Mutating a nanobody against a Clostridium hemerythrin-like protein

The target is the hemerythrin-like metal-binding protein from Clostridium: MNLTWNCSLSIGVDIIDDQHKELINFVNQFFSSIENEKSSADIINALNFLEEYVIKHFTEEEEIQKKTNYPLLDIQQMQHENFKKDLKEFRKIFEAHGVSTVLALNIHQNLVDWIKNHIMNLDKDLGDFLIEIGYNK

The starting nanobody, numbered sequentially along its chain, is: EVQLVESGGGLVQPGGSLRLSCAASGRLSSRSYRGWFRQAPGQEREFVALISERRNIIDYSDSAKGRFTISRDNAKNTVYLQMNSLKPEDTGVYFCAAFELTPRPATYWGQGTQVTVSS

A model of the two together, with the target as the first chain:
Amino acid sequence: MNLTWNCSLSIGVDIIDDQHKELINFVNQFFSSIENEKSSADIINALNFLEEYVIKHFTEEEEIQKKTNYPLLDIQQMQHENFKKDLKEFRKIFEAHGVSTVLALNIHQNLVDWIKNHIMNLDKDLGDFLIEIGYNK
Amino acid sequence: EVQLVESGGGLVQPGGSLRLSCAASGRLSSRSYRGWFRQAPGQEREFVALISERRNIIDYSDSAKGRFTISRDNAKNTVYLQMNSLKPEDTGVYFCAAFELTPRPATYWGQGTQVTVSS
């Protein structure tokens, strides 16, 4: 349905947690645009803003992983690339077929599911690693 | 300090199945992962599947999803990759990797096992 920040999503590293809060904010803005029956252009713009932030966040997170020699960097990068590819495909679908409420809600649910699972599984391990090596002292 | 030994590779016809095994000689922490990677001739090594050592975290590449199943036997300290509906593009050397995240980060690689899918 929607995704609300709560302490169970924290990975224990403030800069990353703040970025995850902002990512969730963009996902919720996309949902809000659908709920408030915004124009197709506004719904597509909300998706574009989310995509821009996703690229920024993944780039910064991967730089932390490179700097710290995080063992699962390649797997994190693969998941990040697949998600960016999915966002581009969602935008192409909107451009080709128009924005329907059913389609937009399905896309939103896919975004929520992906982000929640990624944060709670692989990003939790990243957080524990960074804390163990003293990254966020 | 952890050695990984892969087995179960071989020659199989398209549509066939193989089960790969990755036995670990040594202790991996509860926060570690084991995974399968493959390298086709002339290509970069690519991710296939990942499983947490003690949790219920499993992930697959797009090419593996729906056809491959990763599992583990904790008593044998062994991770398996069941590969069904094999295609010629699945041909390559399959490597087991272990990722120790805390408290001593480390990555271990096996020597690989050859999988060949050809008619």

Nothing here rests on measurement; every structure and every outcome is predicted.

Trial 1. The binder with S32A and I57Y is predicted to be a stronger hit than the starting design. Position 32, in CDR1, makes no lasting target contact either way. In CDR2, I57 rests against target N121, whereas tyrosine also reaches target L122 and hydrogen-bonds to Q79. Its broad ring and polar tip plausibly explain the gain, although neither mutation is tested alone. Both enter the baseline, the best design so far.

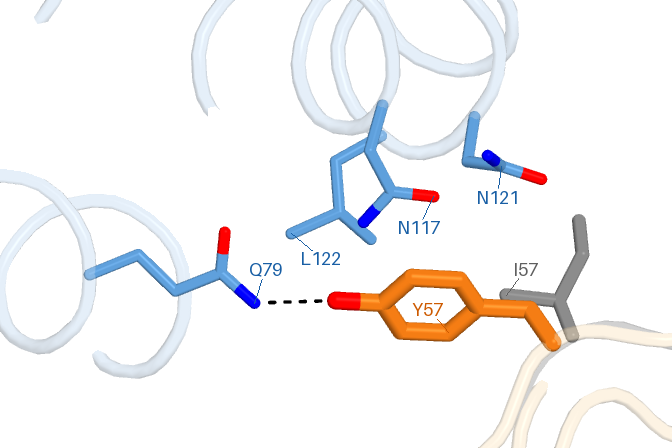
I57Y, with the old side chain gray, the new one orange, and target Q79, N117, N121 and L122 blue. Only one of the repeated predictions is pictured each time, with dashes for its possible hydrogen bonds; the text follows the consensus of the predictions, so the two can differ.

Trial 2. The D59Y variant is assessed next, and its computed binding is weaker than the baseline's. This CDR2 position gives up a hydrogen bond to target Q79 to lie against N121 and L122 and bond to the L122 backbone. Binder Y57 loses its packing on those same residues, suggesting that the two rings compete for one patch. D59 stays.

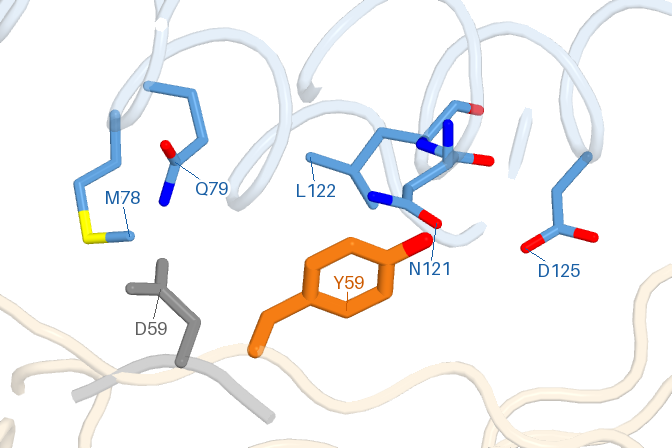
D59Y beside target Q79, N121 and L122.

Trial 3. For F99L with T102G, the prediction flags a possible large loss of affinity. In the baseline's CDR3, F99 covers target P71 and L72, while T102 only grazes target F129 and E132. The variant cannot be placed reliably on the target, so its contacts cannot show which mutation is responsible. Both are dropped.

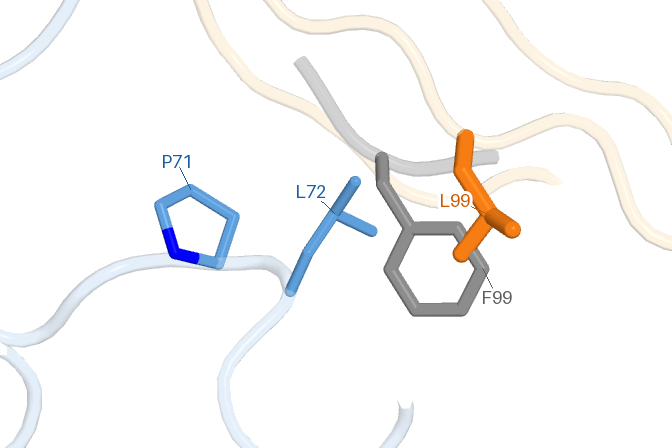
F99L beside target P71 and L72.

Trial 4. With N56G and P103Y on the binder, predicted binding is sharply up on the baseline. Position 56, in CDR2, has no stable contact before or after. In CDR3, Y103 keeps proline's packing against target E132 and adds a hydrogen bond to it through the binder backbone, plausibly using the amide hydrogen that proline lacks. Binder R54 also gains a salt bridge to target D128, and binder R55 settles against target N121 and K124. Glycine may let CDR2 adjust, but the credit cannot be divided. Both mutations carry forward.

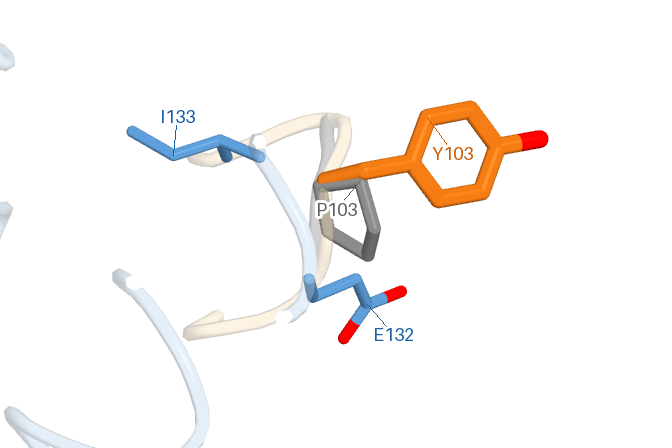
P103Y beside target E132 and I133.

Trial 5. For Y57E, the modelled interface is likely far worse than the baseline's. Tyrosine lies across target N121 and L122 and bonds to Q79, while the glutamate variant has no dependable bound structure. Replacing the ring probably costs packing, and a carboxylate is a poor neighbor for leucine. Y57 stays.

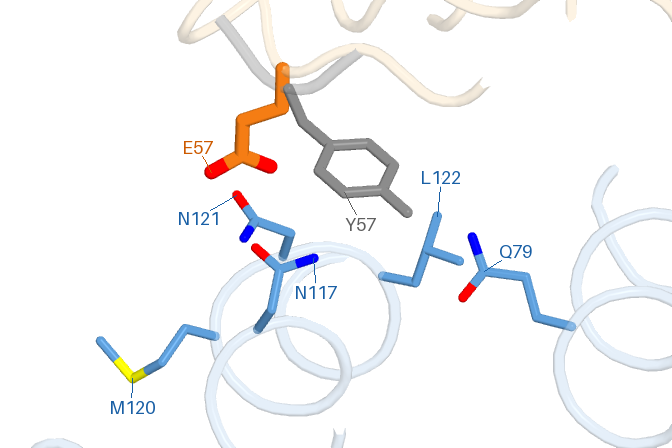
Y57E laid onto the earlier design's pose, near target Q79, N121 and L122.

Trial 6. The binder with F99L alone is predicted to be a weaker hit than the baseline. Leucine touches target P71 and L72 just as phenylalanine does, so the contacts do not explain the loss. A flat aromatic face may simply fit the proline ring better. F99 is retained.

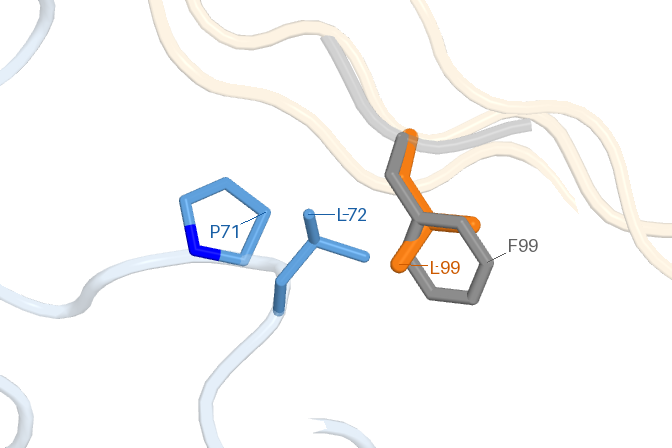
F99L with target P71 and L72.

Trial 7. The F99R variant is assessed next, and its computed binding is far weaker than the baseline's. No trustworthy placement emerges. Target P71 and L72 offer a nonpolar surface, which presumably cannot repay the cost of stripping water from a charged side chain. The baseline is unchanged.

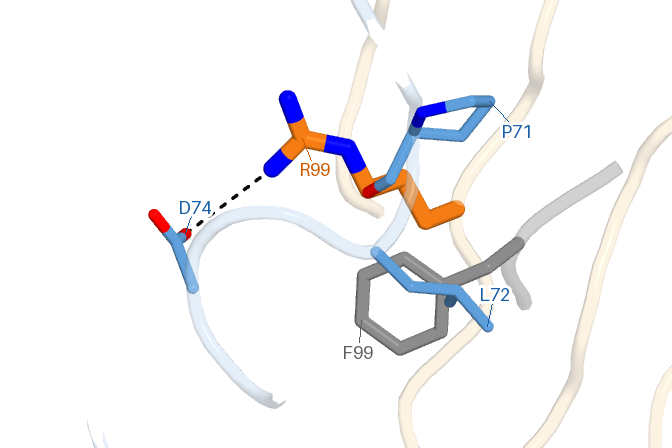
F99R near target P71, L72 and D74.

Trial 8. For L50D with T102S, the prediction flags a possible steep fall in affinity. In the baseline, L50 of CDR2 brushes target I75 and L122, and T102 sits at the edge of target F129 and E132. The variant's binding geometry is uncertain. A charge beside two hydrophobic residues is a plausible cause, though serine may contribute. Neither mutation is kept.

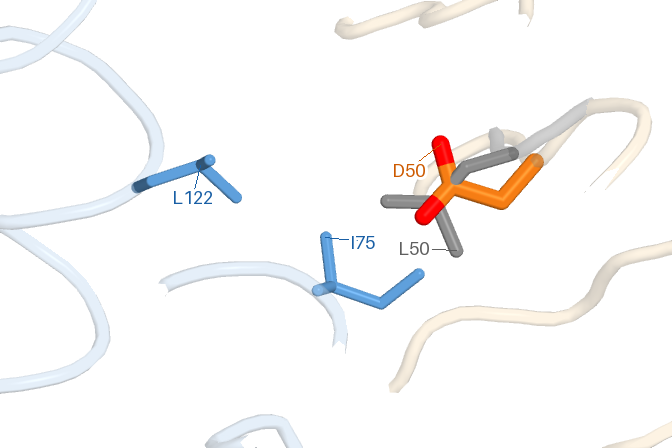
L50D laid onto the earlier design's pose, near target I75 and L122.

Trial 9. With L101N and P105V on the binder, expected binding is sharply down from the baseline. These CDR3 residues share a largely nonpolar patch, L101 against target Y70, P71 and L72, and P105 against target P71 and F129. The variant finds no convincing position. Asparagine may be too polar here, or the loop may need proline's rigidity. Both mutations are discarded.

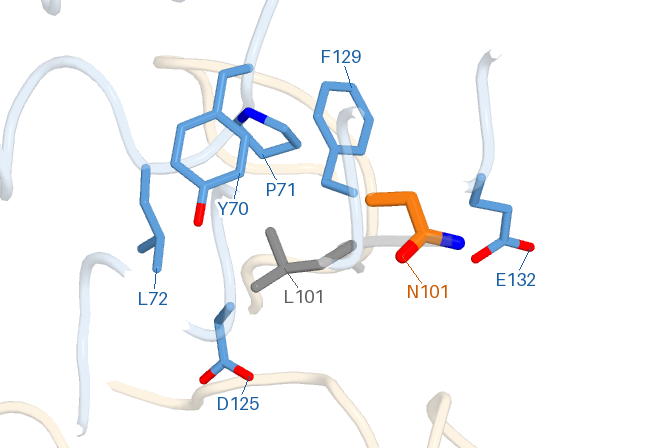
L101N laid onto the earlier design's pose, near target Y70, P71 and L72.

Trial 10. For R54E with L101V, the modelled interface is likely much worse than the baseline's. Valine preserves the contacts with target Y70, P71 and L72 and adds D125. In CDR2, however, position 54 loses its salt bridge to target D128, and binder R55 loses packing against target N121, K124 and D125. A new salt bridge from binder D62 to target K85 does not compensate. Charge reversal near the target's aspartates seems the likelier cause, though it is not isolated. The baseline stands.

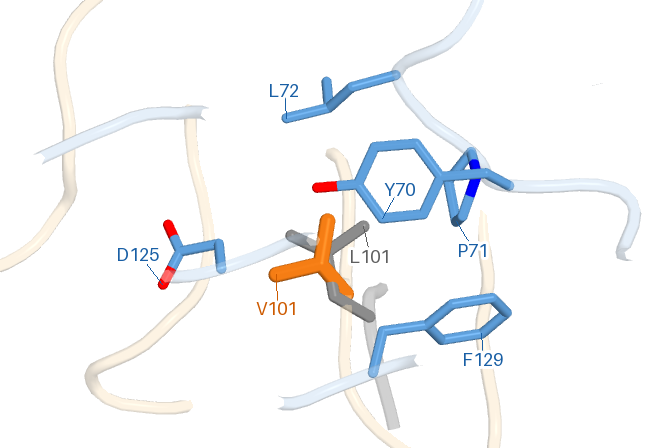
L101V beside target Y70, P71, L72 and D125.

Trial 11. The binder with D59L is predicted to be a stronger hit than the baseline. Leucine rests against target Q79 where aspartate made a hydrogen bond, and binder Y57 shifts its own hydrogen bond from target Q79 to N117. Unlike tyrosine at 59, leucine seems to add nonpolar contact without displacing its neighbor's ring, so giving up a hydrogen bond can pay. D59L joins the baseline.

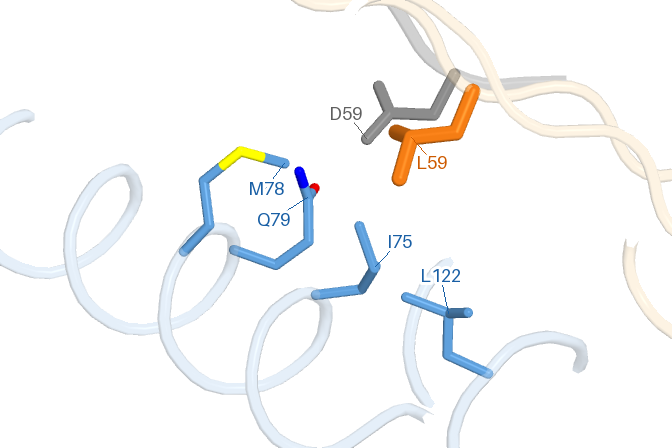
D59L among target I75, M78, Q79 and L122.

Trial 12. The variant with Y57I and Y103P, restoring two starting residues, has weaker computed binding than the baseline. Position 57 keeps target N121 but loses N117 and L122, and position 103 loses its backbone bond to target E132. The salt bridge from binder R54 to target D128 also disappears. New packing by binder L59 and L101 apparently falls short of replacing these contacts. The result supports the tyrosines as a pair, and both stay.

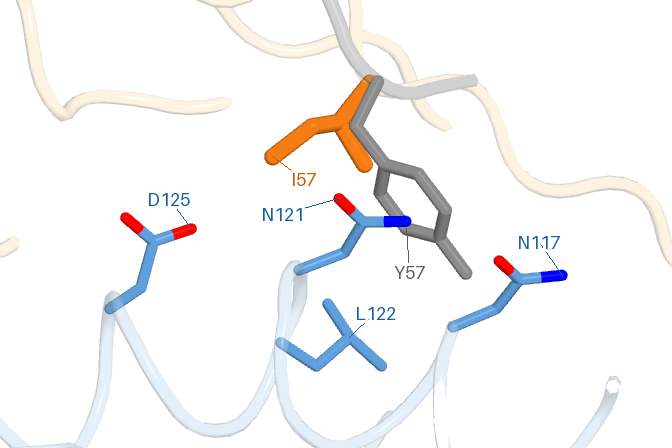
Y57I beside target N117, N121 and L122.

Trial 13. For Y57W with L59F, the prediction flags a possible large drop in affinity. Tryptophan holds only target N121, losing L122 and the hydrogen bond to N117. Phenylalanine meets target L122 where leucine met Q79. As with D59Y, a ring at 59 takes over a contact from 57, which suggests crowding, although either mutation could be at fault. Neither carries forward.

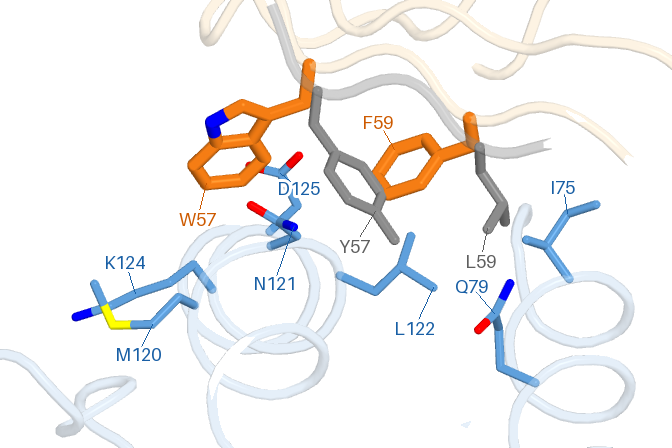
Y57W and L59F near target Q79, N121 and L122.

Trial 14. With R55Y and T102H on the binder, predicted binding is far below the baseline. R55, in CDR2, lies along target K124 and D125 and forms salt bridges to D125 and D128. Tyrosine touches target D125 and hydrogen-bonds to D128, but offers no charge. Histidine at 102 remains as peripheral as threonine, so the lost charge pairing is the more probable explanation. Both mutations are set aside.

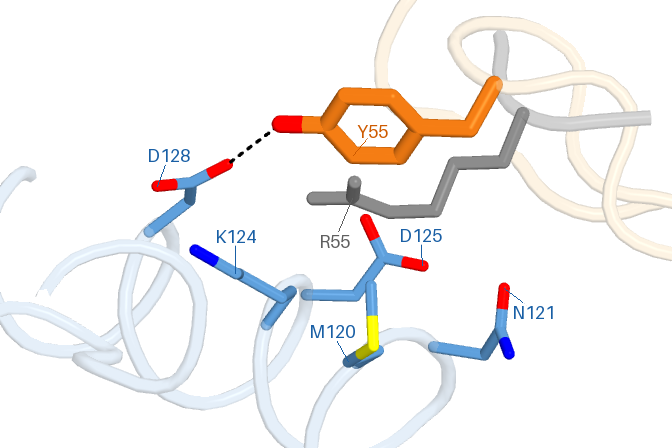
R55Y beside target K124, D125 and D128.

Trial 15. For F99L, now alongside L59, the modelled interface is likely worse than the baseline's. Leucine again touches target P71 and L72. Elsewhere, framework residue F37 of the binder loses target I75, and binder L59 moves from target Q79 to L122, hinting that the ring at 99 helps seat the wider interface. F99 stays.

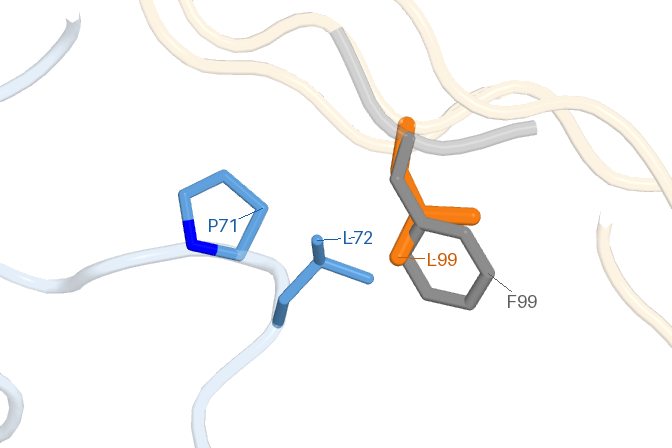
F99L next to target P71 and L72.

The best design overall comes from trial 11 and carries S32A, N56G, I57Y, D59L and P103Y. It is predicted to bind far better than the start, with a confidently modelled interface. Its sequence is: EVQLVESGGGLVQPGGSLRLSCAASGRLSSRAYRGWFRQAPGQEREFVALISERRGYILYSDSAKGRFTISRDNAKNTVYLQMNSLKPEDTGVYFCAAFELTYRPATYWGQGTQVTVSS

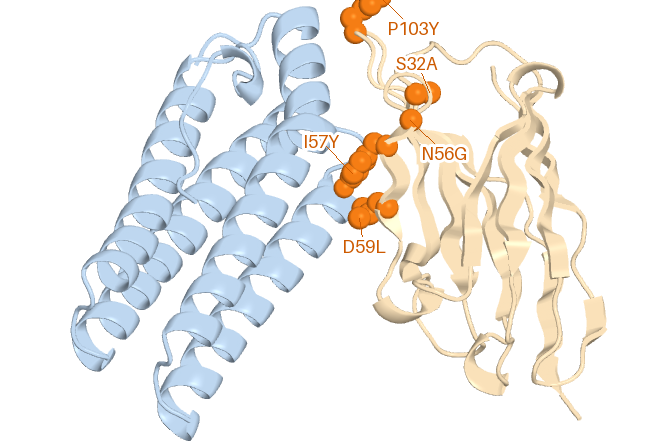
The final complex, with the target pale blue, the binder pale orange, and side chains that differ from the start as orange spheres.

The predictions favor a binder that covers the target's nonpolar surface with nonpolar side chains. In CDR3, F99, L101 and P105 gather around target P71, between them also reaching Y70, L72 and F129, with an aromatic ring preferred at 99. Binder F37, F47 and L50 meet target I75. Along the target's acidic stretch, the favored design has R54 and R55 paired with target D125 and D128, Y33 bonded to target D125, and both R31 and the backbone of Y103 engaging target E132. Around target Q79, N117, N121 and L122, the predictions favor tyrosine at 57 with a medium-sized leucine at 59.

They disfavor glutamate at 57, tyrosine at 59, and leucine or arginine at 99. With less certainty, since these mutations come in pairs, they also advise against removing the positive charge at 54 or 55, making 50 or 101 polar, enlarging 57 and 59 together, or returning proline to 103.